# A minibinder against a cyclophilin-like domain

The surface covered by this binder lay on a cyclophilin-like domain-containing protein from Jiangella. It was formed mainly by two stretches of the target, each combining strand, loop and short helix, and it offered charged side chains alongside exposed backbone. The binder had 87 residues. All structures and binding effects described here were predicted by computation, and none was observed in an experiment.

Target sequence: MTTLRITIDGVTAVAELKDAAAPNGVAAVLAALPLQTRVVHASRSGNCAVVHDGALRDEAAGIEGQVSMYYPGMVAYDPVRGYLVLAYGQGQARSTTGTHWVTYLGDVVDNAAELAAKLQDTRDRGALDVLIEQGE

Starting binder: MEYKSEQIKKAVIKPYGDGSSAVINIELKSGHILPVNVDNAQNITEEMVKKAKIDLKPVEVKGVPLIRVIIKLPDGTKIKQFILDDQ

Computed backbone of the complex, before any changes:
């Protein structure tokens, strides 16, 4: 089972990825790791934050396991925009042009509540440093 | 696009989910929408949002260009949120 380790402000969470359902998205995200960058609030999409980095852009990966709605702990991937989406509540994949599809990449399975609190902090702090690594 | 407070046309509150959460959509004169997410929105009315004073300021936080939004409601409530400019 492919996992990600996500660290923000000393809080480390683990997400399990959908290797079978989203093989291209998983491969594209792994190819960008380790990734030390910023996570920011995605107010257009609701209760989620995004890791936006050019290393995450891979239009050839396409959209796998298409979703447009987020729930707490969901990990989604937008290969066109280069976003790794980390939902801490309800949301919807939206840009200035409206609702769109993203890849359902996985779920946070460890330290989800603590990660969610850090993701919500992006509302008031603007941006936080994030480290994303492949898990064991 | 230049994000300044004088470019605001109106703001409208839209509840979602179970109604405890909402988005305040700040519409600019250009038609562009800046959404602000609000928790515990049960006591925020459309009339309060219509009377709100809203300040927009382009900022940079940790190298990321963002928009700082401050909404002051007539009851003294202040909502502060940073918005990603993802046009």
């Amino acid at each position: 089972m492919t996992t990600l380790r996500i660290t923000i402000d000393g809080v480390t969470a683990v997400a399990e990825l959908k290797d079978a359902a989203a093989p291209n998205g998983v491969a594209a995200v792994l190819a960008a790791l380790p990734l030390q960058t910023r996570v920011v609030h995605a107010s257009r999409s609701g209760n989620c934050a995004v890791v936006h980095d050019g290393a995450l852009r891979d239009e050839a990966a396409g959209i796998e396991g298409q979703v447009s709605m987020y729930y707490p702990g969901m990990v989604a991937y937008d290969p066109v925009r280069g976003y790794l989406v980390l939902a801490y509540g309800q949301g919807q994949a939206r840009s200035t042009t409206g609702t769109h599809w993203v890849t359902y990449l996985g779920d946070v399975v460890d330290n989800a509540a603590e990660l969610a609190a850090k993701l919500q902090d992006t509302r008031d702090r603007g941006a936080l440093d994030v480290l994303i690594e492949q898990g064991e | 696009m230049e994000y300044k407070s004088e470019q605001i046309k109106k703001a409208v509150i839209k509840p979602y989910g179970d109604g405890s959460s909402a988005v305040i959509n700040i519409e600019l004169k250009s038609g562009h929408i800046l959404p602000v997410n609000v928790d515990n929105a049960q006591n925020i009315t459309e009339e309060m949002v219509k009377k709100a004073k809203i300040d927009l300021k382009p900022v940079e936080v940790k190298g990321v260009p963002l928009i700082r939004v401050i909404i002051k409601l007539p009851d003294g409530t202040k909502i502060k949120q940073f918005i990603l400019d993802d046009q």

The binder's third strand lay against target H41, S43 and R44, while its later strands reached target R38, V40 and the R123 to D129 stretch. Each step applied a set of binder substitutions to the running best, initially the starting design.

## The polar contacts around target R44 and R123

In step 1, K14R+V23D+H32E matched the running best in predicted binding and was not kept. Binder positions 14 and 23 made no steady target contact before or after. H32, on the third strand, had grazed target R44 and T96, and E32 formed a salt bridge with R44. Exposed ion pairs often barely repay the cost of shedding water, which may explain the tie.

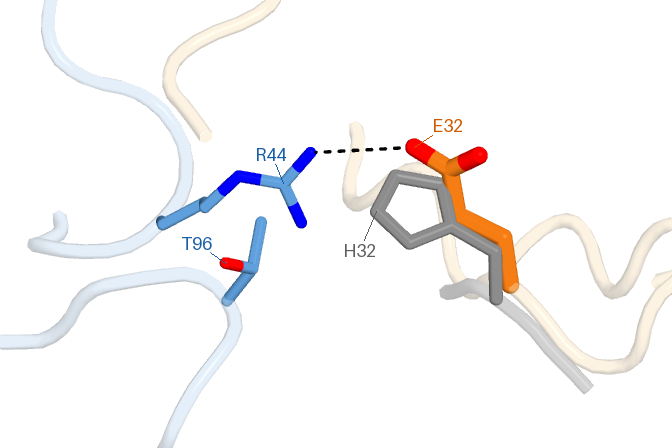
H32E near target R44 and T96, with the old side chain gray, the new one orange and target residues blue. In every panel, a dashed line is a polar contact in that particular model; the text counts only contacts that most of the models share.

In step 2, Y16F+D39Y+D86S probably left the binder holding less tightly, and the model could not place it reliably. Binder Y16 had only brushed the target, but D39 had paired with target R123 and hydrogen-bonded to Q120, while D86 had paired with target R44. Removing both carboxylates from an arginine-rich surface was a plausible cause.

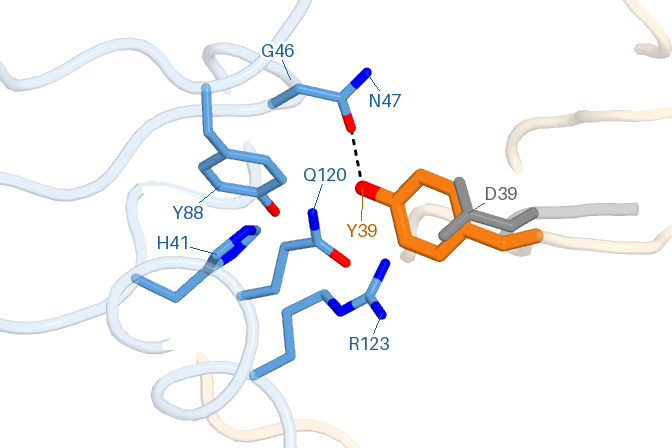
D39Y with target H41, Q120 and R123.

## The strands facing target R123 to D129

Step 3 set V61I+L66K+K80Y against the running best, and the predicted advantage went to the running best by a wide margin. No dependable complex emerged. Binder V61 and L66 had rested on target A127 and G126, with K80 at the fringe. Such a small, uncharged patch may have been a poor home for lysine.

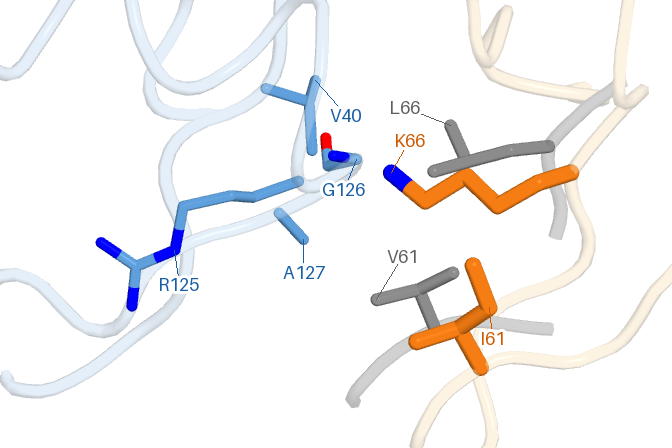
L66K and V61I, laid onto the earlier design's pose, beside target V40, G126 and A127.

Step 4, V61W+K80H+Q81W, amounted to a large downgrade in modelled binding, again without a settled pose. Binder Q81, on the sixth strand, had fitted against target H41 and R123. Tryptophans there and at position 61 may have crowded the interface.

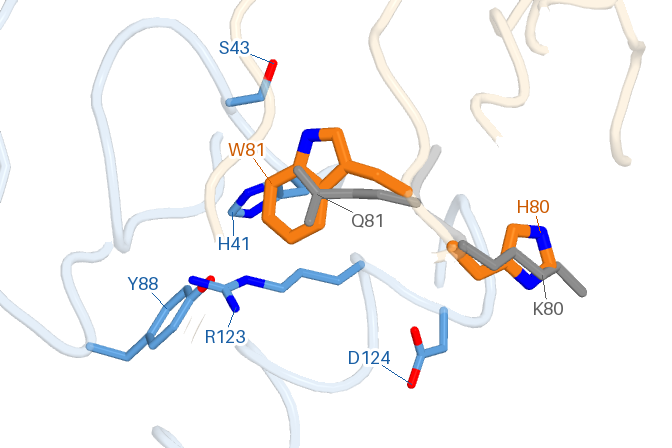
Q81W and K80H, laid onto the earlier design's pose, near target H41, R123 and D124.

With Q81R+F82E+I83M applied in step 5, predicted binding was greatly reduced and the pose became uncertain. Binder F82 had lain across target D124, R125 and G126 while making a backbone hydrogen bond with R123, and I83 had touched target S43. Glutamate offered no comparable flat surface and could have been repelled by D124, while the new arginine would have faced R123.

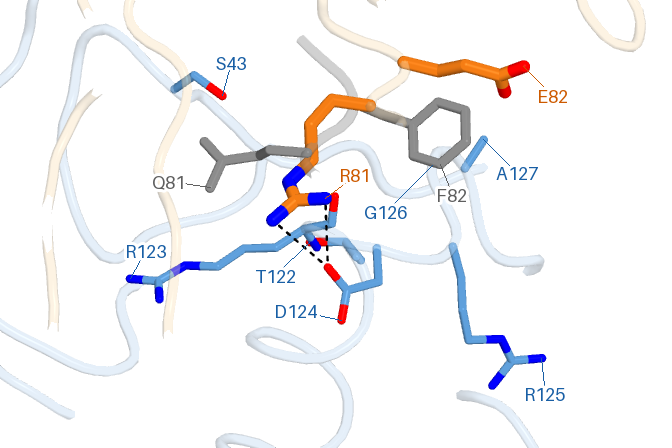
F82E and Q81R with target S43 and R123 through G126.

In step 6, P35R+K62I+Q81E was predicted to reduce affinity sharply, with no trustworthy pose. Binder K62, in a loop, had packed on target R38, A127 and L128 and formed a salt bridge with D129. Isoleucine could not supply that charge. The arginine replacing P35 may also have been unwelcome beside target R44.

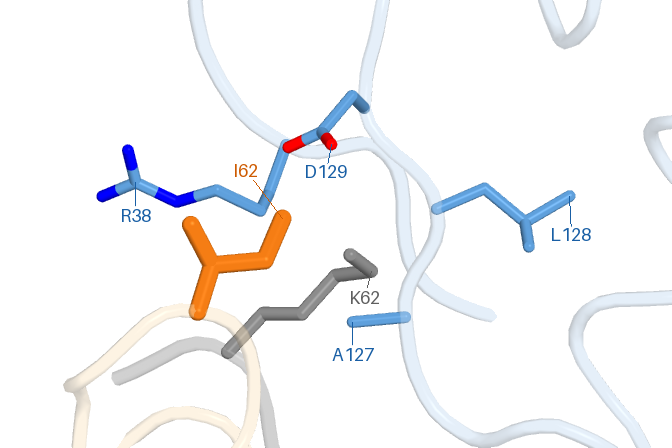
K62I, laid onto the earlier design's pose, with target R38, A127, L128 and D129.

In step 7, D39K+Q81M+D86E badly underperformed the running best in the prediction and could not be positioned with confidence. E86 preserved the charge that had paired with target R44, but K39 reversed the one facing target R123. Repulsion was a likely contributor, although the loss of the Q81 amide could also have mattered.

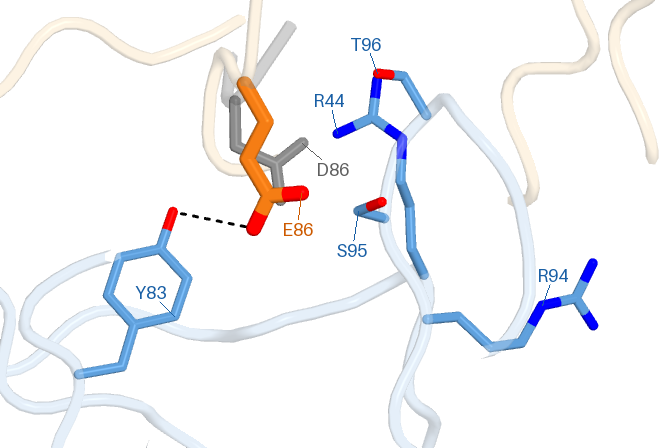
D86E near target R44, Y83 and T96.

## The third strand along target H41 to G46

In step 8, P35A+N37D+K80R probably left binding about as tight as before, and it was not adopted. Binder A35 kept proline's backbone hydrogen bond to target S43 but packed only on R44. N37 had hydrogen-bonded to target H41 and the S43 backbone; D37 retained H41 and reached the R44 and G46 backbone instead. R80 gained a salt bridge with target D124, while binder V64 lost its packing on target V40. Gains and losses apparently cancelled.

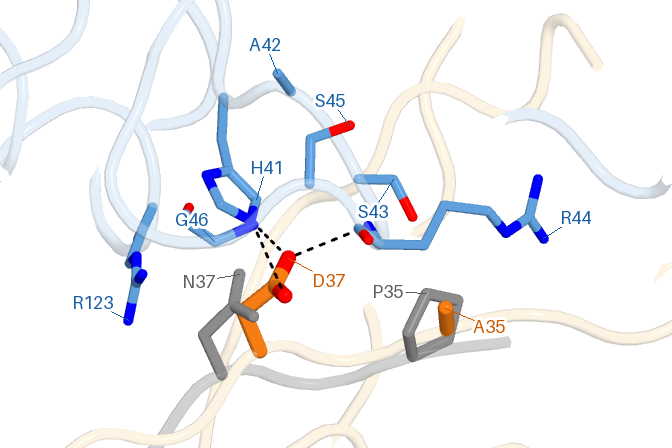
N37D and P35A with target H41, S43, R44 and G46.

Step 9 compared N37D+V61W+D86Y with the running best, which held a large computed advantage. The variant had no reliable pose. Because N37D had been tolerated in step 8, suspicion fell on the bulky W61 opposite target A127 and on Y86, which could not pair by charge with target R44.

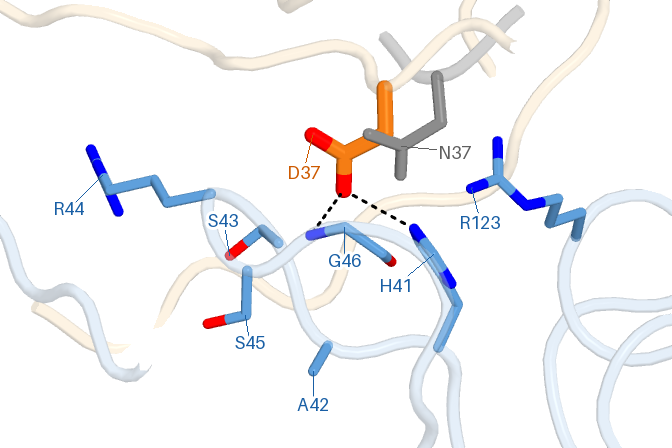
N37D with target H41, S43, G46 and R123.

Step 10, I33F+N37K+Q81H, was a predicted downgrade with an unresolved pose. Binder I33 had bonded to target R44 through its backbone, which phenylalanine could in principle also do. Lysine at 37 and histidine at 81, however, replaced both amides next to target H41, and may have fitted that pocket poorly.

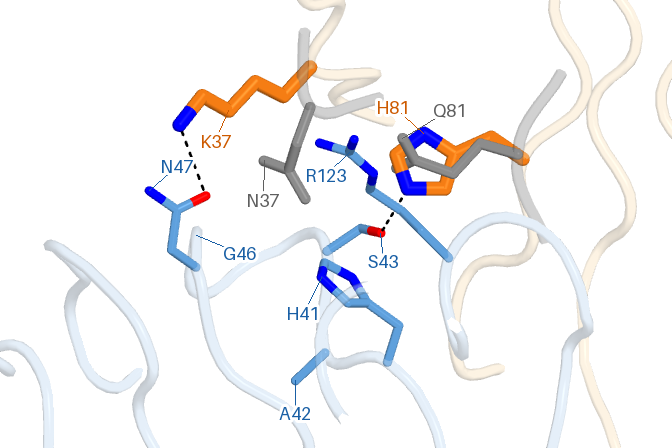
N37K and Q81H with target H41, S43 and R123.

## The binder's tail and neighbouring strands

With S5P+I8V+D85P applied in step 11, modelled binding was enhanced, and this variant became the running best. Binder loop positions 5 and 8 stayed clear of the target. D85 had made no steady contact, but the P85 backbone hydrogen-bonded to target R44. Binder Q87 gained bonds to the target's S43 and R44 backbone, and the K62 backbone gained one to target R38. Proline restricts backbone rotation and may have steadied the tail, though its effect was not isolated.

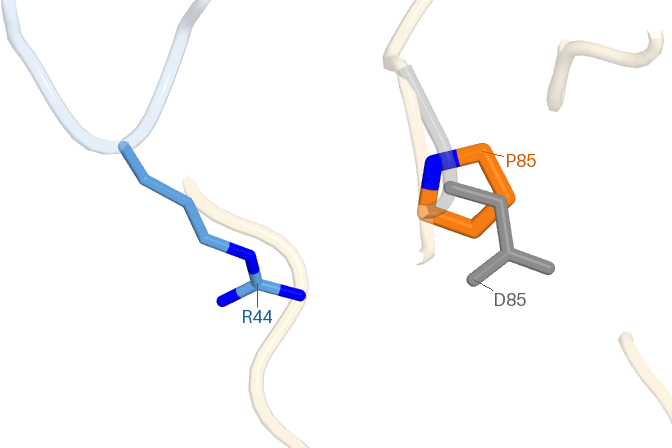
D85P beside target R44.

In step 12, I33V+V64Y+L66M was an affinity-reducing change in the model. Binder V33 and M66 kept their predecessors' contacts, and Y64 still packed on target R38 and V40 while adding a hydrogen bond to the H52 backbone. Yet binder N37 and Q81 lost contacts with target H41, and Q87 lost its bond to S43. The larger side chains may have shifted the binder, giving up central contacts for a peripheral one.

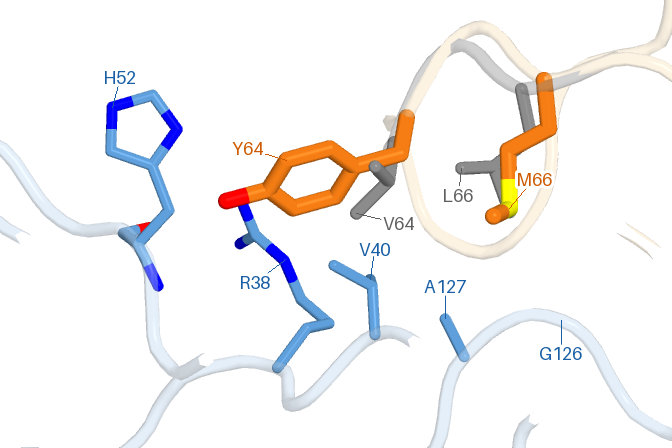
V64Y and L66M with target R38, V40, H52 and G126.

In step 13, D39N+F82S+I83L fell far short of the running best in predicted binding and yielded no credible pose. Binder I83 had by then only skimmed target S43. The likelier causes were the loss of the charge facing target R123 and of the ring covering D124 to G126.

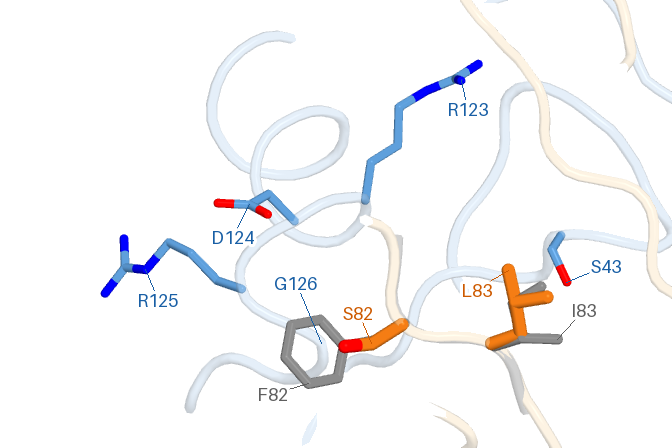
F82S and I83L with target S43 and R123 through G126.

In step 14, N37M+F82Y+I83F probably loosened binding. Binder Y82 preserved the phenylalanine's contacts, and F83 packed on target S43 and R44. M37, however, merely rested on target G46, giving up the hydrogen bonds to H41 and S43, and binder I33 and P35 lost their backbone bonds too. Added nonpolar contact seemed a poor substitute for the third strand's polar network.

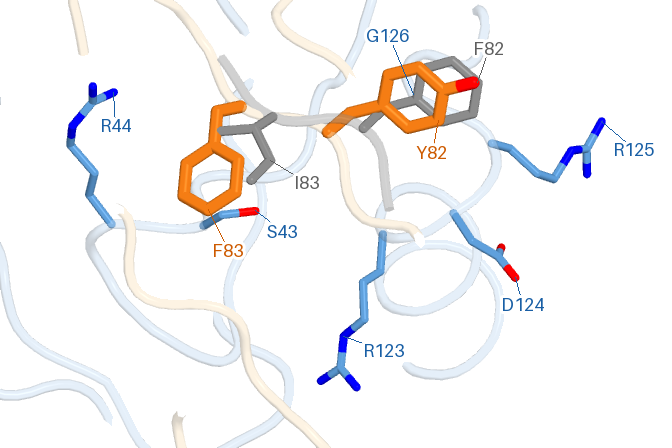
F82Y and I83F with target S43, R44 and R123 through G126.

## The flank near target N47 and the tail

Step 15 weighed M1S+P15K+S21R against the running best, and the variant had a large predicted advantage, so it was carried forward. Binder positions 1 and 15 made no steady target contact in either form, and R21, on the second strand, only grazed target N47 and Q90. These contacts did not explain the gain. Removing proline from the first strand might have helped the binder's own sheet.

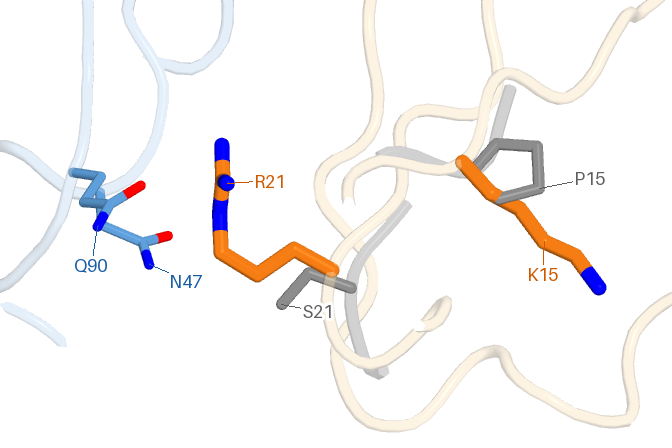
S21R and P15K with target N47 and Q90.

Step 16, R21Q+P85A+Q87N, counted as a downgrade in computed binding. Binder Q21 still brushed target N47, and A85 kept the backbone bond to target R44. The clearest change was at the terminus. Binder Q87 had packed on target A42 and R44 and hydrogen-bonded to S45 and the backbone of S43, R44 and R94. N87 retained only a bond from its own backbone to R44, suggesting that the shorter side chain could not reach.

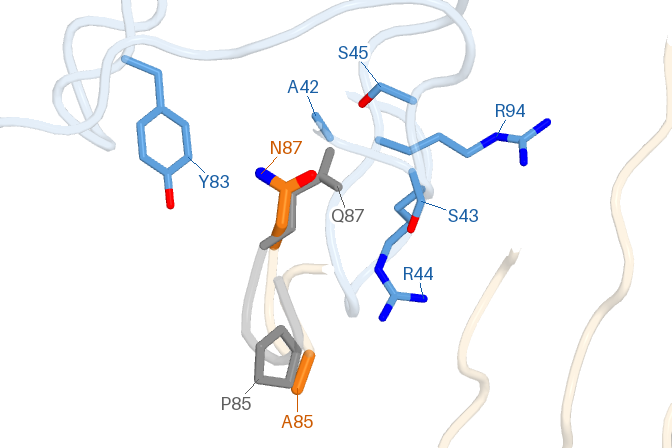
Q87N and P85A with target A42, S43, R44, S45 and R94.

With R21L+V61L+P85A applied in step 17, binding was presumably much reduced in the modelled complex. Binder L21 had no steady target contact, and L61 only grazed target G126 and A127, where valine had packed. This time A85 lost its bond to target R44, although the backbone of binder L84 gained one. A poorer fit at 61 and a looser tail may both have contributed.

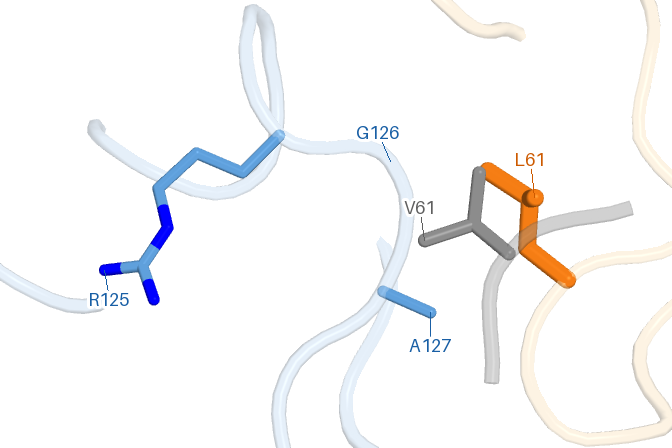
V61L with target R125, G126 and A127.

## The contacts at target D129, R123 and H41

In step 18, K62Q+L66I+Q81N lowered predicted affinity steeply and left the pose in doubt. Glutamine could not reproduce binder K62's salt bridge with target D129. Isoleucine altered the shape presented to target G126, and asparagine shortened the side chain against target H41 and R123. Even these mild-looking substitutions were apparently too much together.

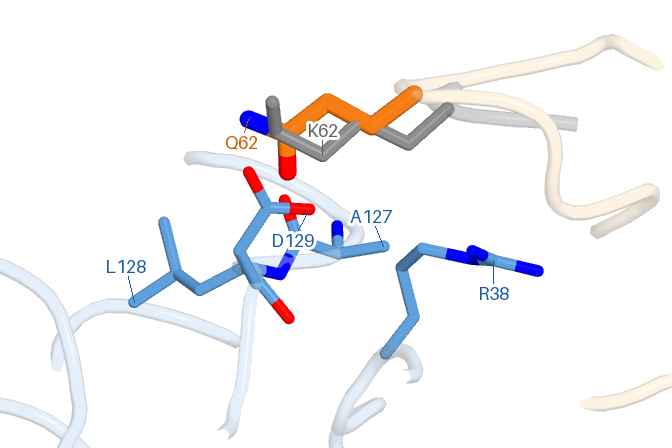
K62Q with target R38, A127, L128 and D129.

In step 19, D39S+Q81V+Q87S was predicted to perform far below the running best. Binder S39 lost the contacts with target Q120 and R123, V81 packed on R123 but no longer on H41, and S87 kept only a backbone bond to target R44. Binder N37 also lost its bond to H41. The shorter side chains seemed unable to span the interface.

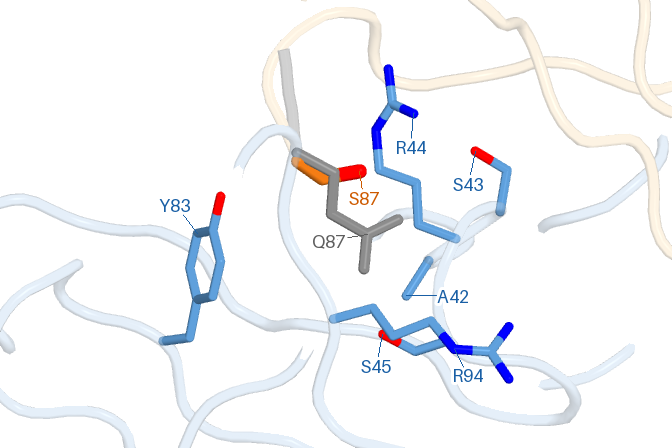
Q87S with target A42, S43, R44, S45 and R94.

## What the target wanted from a binder

The best design was that of step 15, carrying S5P+I8V+D85P and M1S+P15K+S21R. It was predicted to bind far better than the start, with a confidently modelled interface.

Final binder: SEYKPEQVKKAVIKKYGDGSRAVINIELKSGHILPVNVDNAQNITEEMVKKAKIDLKPVEVKGVPLIRVIIKLPDGTKIKQFILPDQ

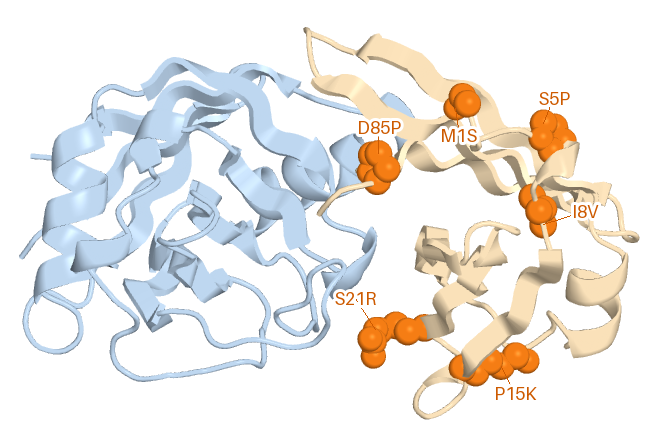
The final complex, with the target pale blue, the binder pale orange and side chains that differ from the start as orange spheres.

Because substitutions came in sets, each preference was an inference. The predictions favored complementary charges: aspartate at binder position 39 for target R123, and lysine at 62 for target D129. Around target H41 they favored a short hydrogen-bonding side chain at 37, asparagine or aspartate, and glutamine at 81. An aromatic ring at 82 suited target D124 to G126, and V61, V64 and L66 supplied modest nonpolar packing on target A127, R38, V40 and G126.

Along target S43 and R44, the predictions favored intact backbone bonds from binder positions 33 and 35, with proline at 85 and a full-length glutamine at 87. K15 and R21 were worth retaining, though their role remained unexplained.

The models argued against removing the paired charges, enlarging position 61, shortening the glutamines, or trading the network around target H41 and S43 for new contacts at the rim.